Interviewer: What surface does this minibinder cover?

Designer: An exposed strand edge and the neighbouring helices of an OsmC family protein from Enterococcus. The binder's second strand pairs with that edge, while its helix and the following loop lie against the helices. The structures and binding effects described here are plausible, but they are computed, not measured.

Interviewer: The target sequence is: MVLNLILYPFFINLTSHHLQYLLLASLGACKVIVARSFAKVQGINLNDIRVEIDGVLDPDGFIGKNKAAKIGYSAIVSKFYIEADNTDEEISDFIAFIDRTCPVADIIKNAPTTKSEIHKL

The starting binder is: QEVRVVVEAEEENEEEVTVAVVVAAVAAALNPPPPKPGGRWILRFRINFRREGNRWRVEVTASETKAQ

Structure prediction before any mutation:
Amino acid sequence: MVLNLILYPFFINLTSHHLQYLLLASLGACKVIVARSFAKVQGINLNDIRVEIDGVLDPDGFIGKNKAAKIGYSAIVSKFYIEADNTDEEISDFIAFIDRTCPVADIIKNAPTTKSEIHKL
Amino acid sequence: QEVRVVVEAEEENEEEVTVAVVVAAVAAALNPPPPKPGGRWILRFRINFRREGNRWRVEVTASETKAQ
Repeated sequence: MVLNLILYPFFINLTSHHLQYLLLASLGACKVIVARSFAKVQGINLNDIRVEIDGVLDPDGFIGKNKAAKIGYSAIVSKFYIEADNTDEEISDFIAFIDRTCPVADIIKNAPTTKSEIHKL
Repeated sequence: QEVRVVVEAEEENEEEVTVAVVVAAVAAALNPPPPKPGGRWILRFRINFRREGNRWRVEVTASETKAQ
């Protein structure tokens, strides 16, 4: 939905690219929120976490200019950078915990079944 | 090119921290220009979540580069 804020430049163009960035954003936010929410219970004294999400995309697939190009991301890579007062093994176990607990990551790795129903108006 | 968004939240307020992360992530995701046609791109979303005393600082960037 375009709001009256569309007159302000940084709110203007909600496109399919912004929605693809929102997918990466939801993945990164999910991992950081899981890390923050579960650090104490997992025994992690977390000071700093950086998550980088790289998505490989060919816009020519979406716009139909290249039929061989995948429409969506062909690869998504997550990189973790953690500062915590813990051993390397504890931090490694915590990263594995984040990855297996993140619902967004699960949706991406284990695609749900999908169905489109058409209801003429 | 790189879009940067920074938001801060009180450590003890879990809702405020969650909202800050979400707001920063959405704002960063909505600002980059679309990648130009003519090949593959790497779209990078980076979120730094750093403790600063009794506050958390959330720093989010979104960027793209042409892939080889």

Each mutant is compared with the parent, the best design so far. Binder Arg46, on the pairing strand, forms a salt bridge with target Glu52 but sits against the like-charged target Arg50. Would Arg46Tyr make binding worse or better?

Designer: Worse, by prediction. Tyrosine touches both residues but carries no charge, so losing the salt bridge probably outweighs relieving the repulsion.

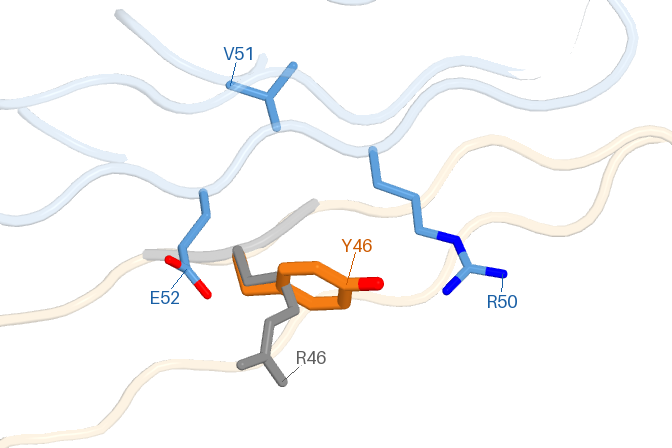
Arg46Tyr beside target Arg50 and Glu52, with the old side chain gray, the new one orange and target residues blue. Dashes in these pictures mark polar contacts in a single prediction; only those that persist from model to model count as bonds in the text.

Interviewer: Binder Ile47 rests on target Gly28, Val32 and Val51. Is Ile47Ala an improvement or a regression?

Designer: A predicted regression. The backbone hydrogen bond to target Val51 survives, but the side-chain contacts vanish. Alanine seems too short to reach this hydrophobic patch.

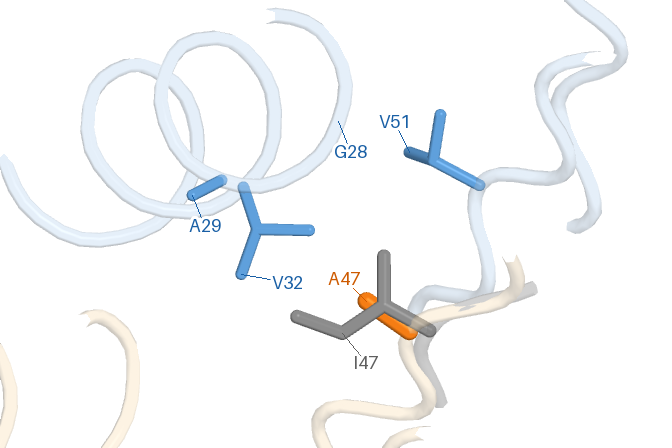
Ile47Ala with target Gly28, Val32 and Val51.

Interviewer: Binder Ala29, in the helix, touches target Tyr21 and Leu22, and binder Glu64 hydrogen-bonds to that tyrosine. Would Ala29Lys with Glu64Asp compromise the hold?

Designer: Yes, that is the expectation. Lysine keeps both contacts, and aspartate bonds to the tyrosine through its backbone. A charge may suit that nonpolar spot poorly, but either replacement could be responsible.

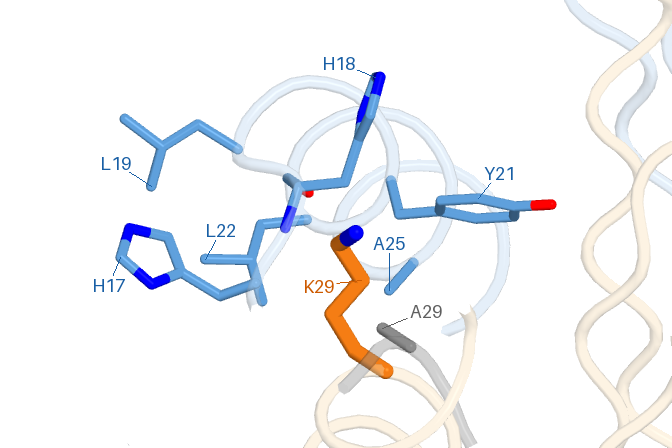
Ala29Lys with target His18, Tyr21 and Leu22.

Interviewer: Binder Phe45, on the pairing strand, lies against target Leu24 and Ala25. Could Phe45Ile tighten the hold?

Designer: Yes, the modelled hold is tighter, and this becomes the parent. Isoleucine keeps those contacts and adds target Tyr21. Its compact, branched shape suits strands and may fit better against the target helix.

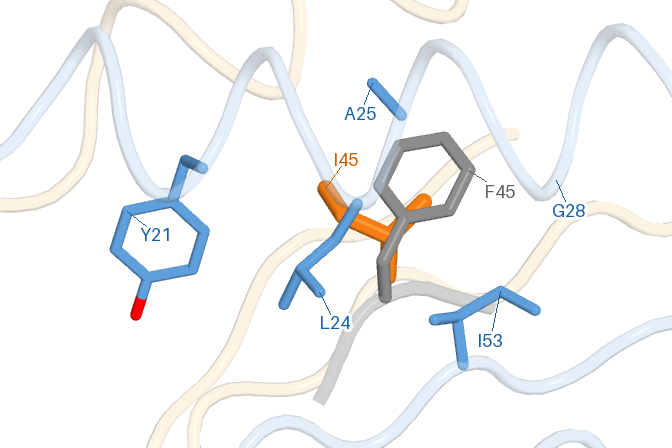
Phe45Ile with target Tyr21, Leu24 and Ala25.

Interviewer: In the binder's helix, Glu14 makes a salt bridge with target Arg36 and a hydrogen bond with target Ser37. Does Glu14Lys lose or gain affinity?

Designer: Neither, as computed, so the parent stays. Lysine only grazes the arginine, suggesting that those polar links contribute little, perhaps because water competes for them.

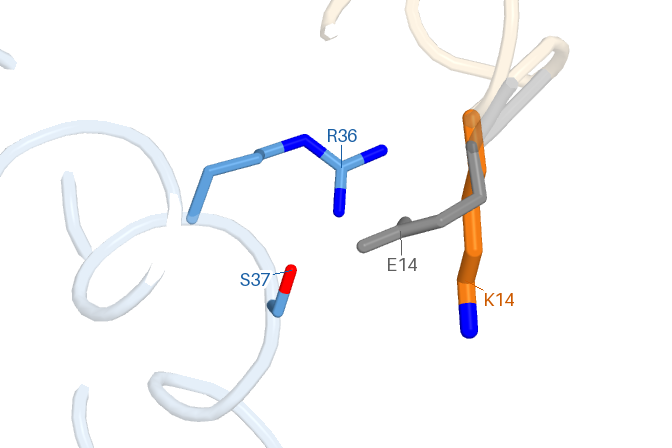
Glu14Lys with target Arg36 and Ser37.

Interviewer: Binder Ala25, in the helix, skims target Ala25 and Ala29, while binder Pro33, in the loop, brushes target His17. Do Ala25Leu and Pro33Val make the binder less effective?

Designer: Yes, it is predicted to bind less well. Valine still hardly meets the histidine. Leucine presses on both alanines, while other binder helix residues lose contact with target Leu22 and Ile33. Its bulk may wedge the helices apart, though the two replacements' effects cannot be separated.

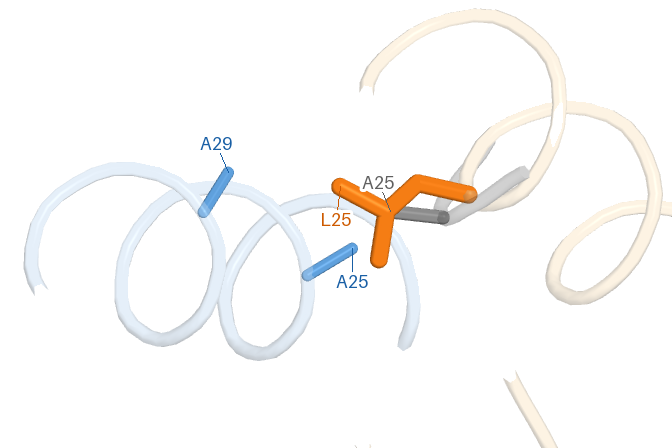
Ala25Leu facing target Ala25 and Ala29.

Interviewer: Binder Asn31 ends the helix and has no lasting target contact. Would Asn31Leu bind better or worse?

Designer: Neither, in the prediction, and it is not kept. Leucine finds no steady partner either, so its hydrophobic surface probably goes unused.

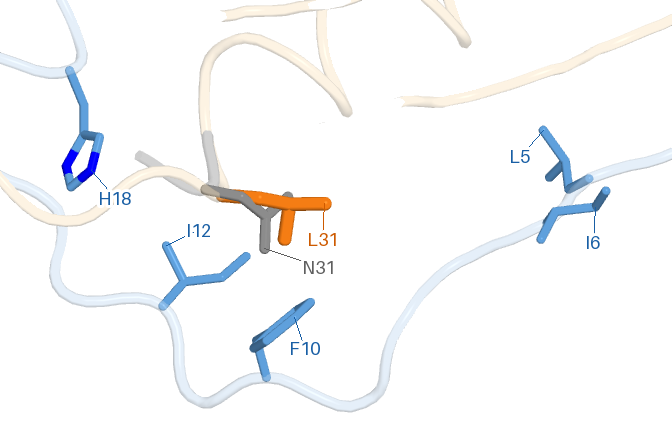
Asn31Leu with target Phe10, Ile12 and His18.

Interviewer: Binder Arg4, in the first strand, lies outside the interface, while binder Ile45 meets target Tyr21, Leu24 and Ala25. Is Arg4Pro with Ile45Tyr an improvement or a regression?

Designer: A large predicted regression. Proline makes no stable contact, and the new tyrosine misses target Tyr21. Proline could disrupt the binder's sheet because it lacks a backbone amide hydrogen, and tyrosine could crowd the interface. Either or both may be to blame.

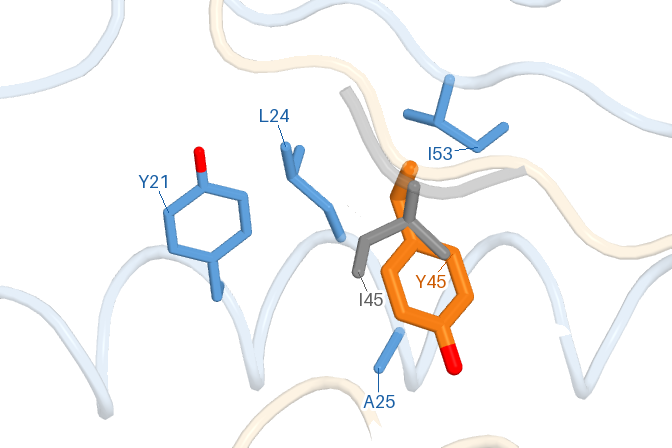
Ile45Tyr with target Tyr21, Leu24 and Ala25.

Interviewer: Binder Pro34, in the loop, leans on target His17. Would Pro34Ser weaken the hold?

Designer: Unlikely; the modelled hold stays similar, and the parent stands. Serine scarcely reaches the histidine, so that contact looks dispensable, or small shifts elsewhere compensate.

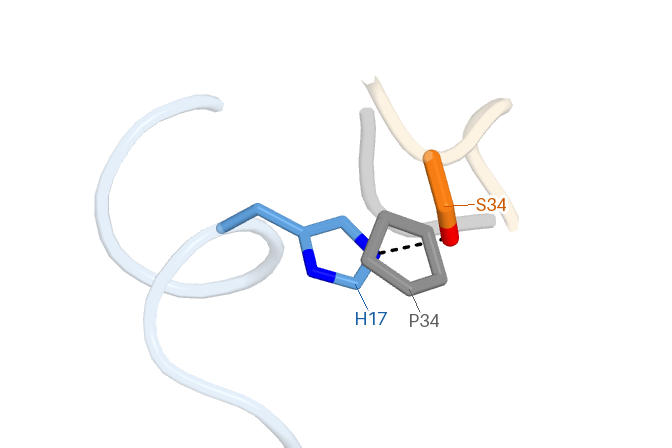
Pro34Ser beside target His17.

Interviewer: In the binder's helix, Val23 has no steady target partner, and Leu30 touches target His18 and Leu22. Could Val23Leu with Leu30Met give a tighter hold?

Designer: No, a similar hold is predicted, and neither is kept. The new leucine stays off the target, while methionine retains target His18 but loses Leu22. Both replacements preserve hydrophobic character, which may explain the tolerance.

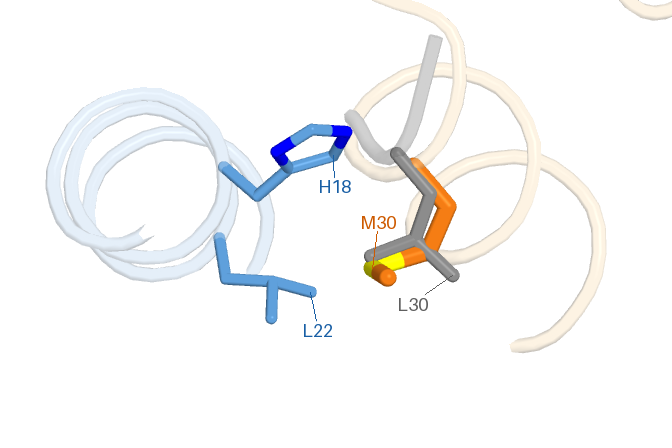
Leu30Met with target His18 and Leu22.

Interviewer: Binder Phe49, on the pairing strand, sits against target Val32, Arg36 and Ile49. Does Phe49Leu lose or gain affinity?

Designer: It gains predicted affinity and is carried forward. Leucine keeps the same partners, while binder Thr18 now meets target Ile33 and binder Asn48 bonds to target Asp48. The smaller side chain may let its surroundings settle closer.

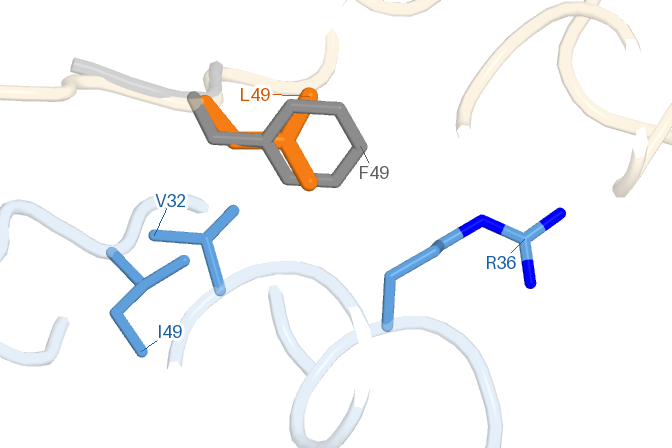
Phe49Leu with target Val32, Arg36 and Ile49.

Interviewer: Binder Pro32 starts the loop, touching target Tyr21 and bonding through its backbone to target His17 and His18. Does Pro32Ala make binding less effective?

Designer: No, more effective by prediction, so it joins the parent. Alanine keeps target Tyr21 and His17, though not the His18 bond, and binder Pro35 now reaches target Pro59. A less constrained backbone may seat the loop better.

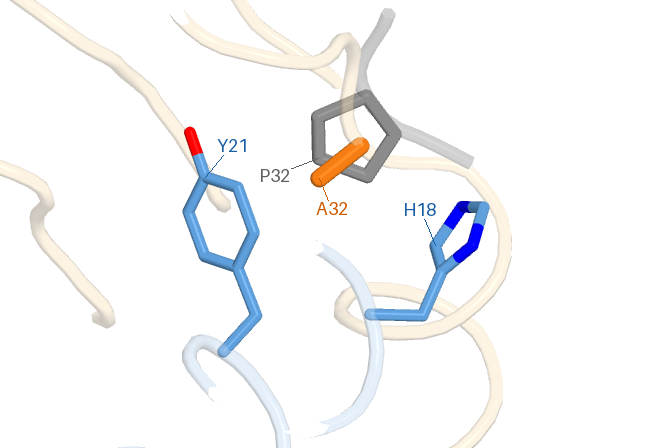
Pro32Ala with target His18 and Tyr21.

Interviewer: Further along the loop, binder Pro37 rests on target Ile63. Would Pro37Lys make binding worse or better?

Designer: Neither, as modelled, so proline stays. Lysine finds no stable contact, and binder Gly38 loses its backbone bond to target Asp60. This stretch apparently contributes little.

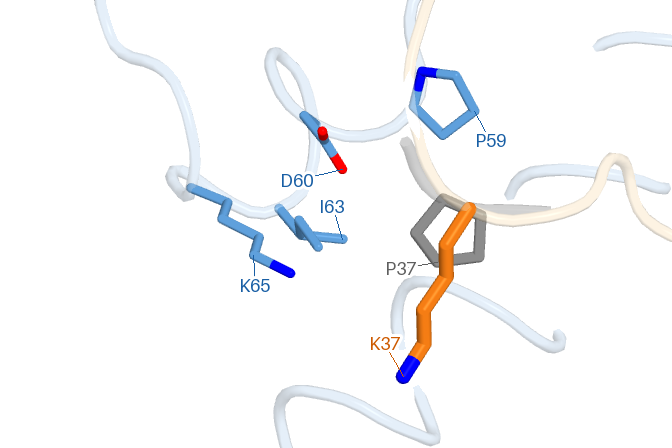
Pro37Lys with target Asp60, Ile63 and Lys65.

Interviewer: Its neighbour, binder Lys36, only brushes target Pro59. Is Lys36Pro an improvement or a regression?

Designer: Neither; it is predicted to perform on par and is left behind. Proline makes the same glancing contact, and binder Pro37 lets go of target Ile63, again suggesting a forgiving stretch.

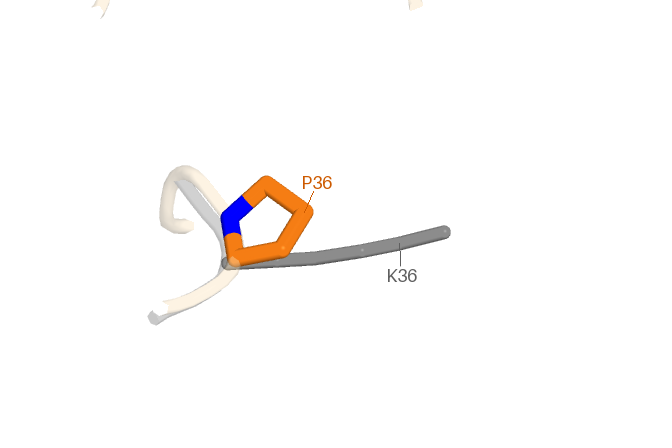
Lys36Pro, with no target residue close enough to be drawn.

Interviewer: Binder Asn48, on the pairing strand, hydrogen-bonds to target Asp48 and the backbone of target Ile49, and lies against target Arg50. Would Asn48His compromise the hold?

Designer: Unlikely; the expected hold is similar, and the parent is unchanged. Histidine loses the bond to target Ile49 but keeps the other contacts and also leans on the aspartate, possibly an even trade.

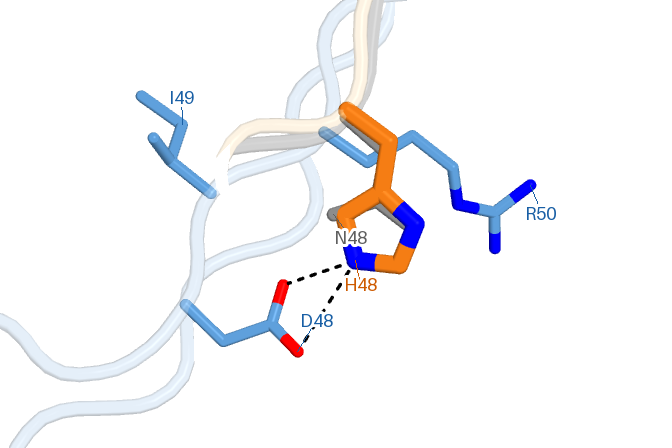
Asn48His with target Asp48, Ile49 and Arg50.

Interviewer: Binder Asn48 still has those partners, and binder Glu64, in the third strand, now only grazes target Tyr21. Could Asn48Ser with Glu64Arg tighten the hold?

Designer: Yes, a tighter hold is predicted, and both are kept. Serine touches target Arg50 without the asparagine's hydrogen bonds, and the new arginine hardly reaches the tyrosine. The contacts don't explain the gain, and neither replacement can be credited alone.

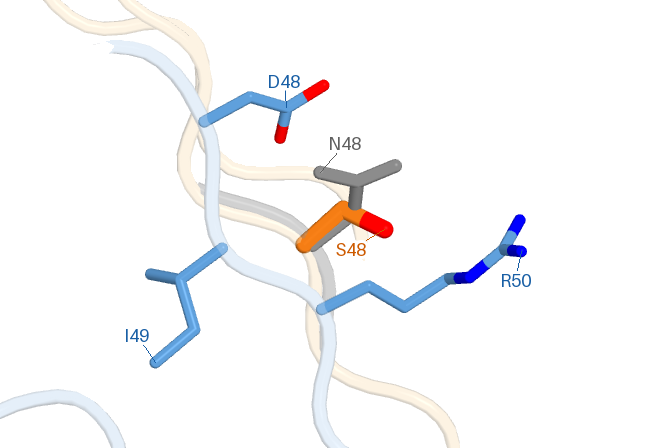
Asn48Ser with target Asp48, Ile49 and Arg50.

Interviewer: Which design is best overall?

Designer: That mutant, carrying Pro32Ala, Phe45Ile, Asn48Ser, Phe49Leu and Glu64Arg. Its predicted binding is far better than the starting binder's, and its interface is modelled with confidence. Its sequence is: QEVRVVVEAEEENEEEVTVAVVVAAVAAALNAPPPKPGGRWILRIRISLRREGNRWRVEVTASRTKAQ

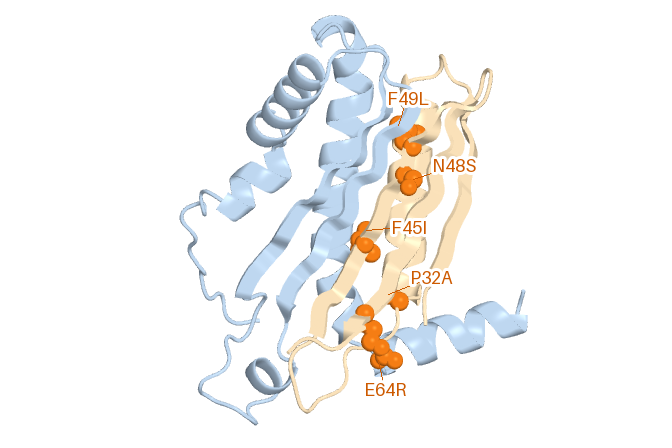
The final complex, with the target pale blue, the binder pale orange and side chains that differ from the start as orange spheres.

Interviewer: What does this target want from a binder?

Designer: The predictions favor a strand, binder Trp41 to Arg51, that pairs with the target's edge and turns medium-sized aliphatic side chains toward its helix: isoleucine at 45 and 47, leucine at 49. Phenylalanine does less well at 45 and 49, as does alanine at 47. They also favor arginine at binder position 46, opposite target Glu52, alanine at binder position 32, and the combination of binder Ser48 and Arg64.

They suggest avoiding bulk or charge at binder Ala25 and Ala29, though that evidence comes from paired replacements, as does the warning against proline in the first strand. Binder positions 14, 31, 34, 36 and 37 tolerate the replacements tried, so the modelled priority is a close fit along the pairing strand.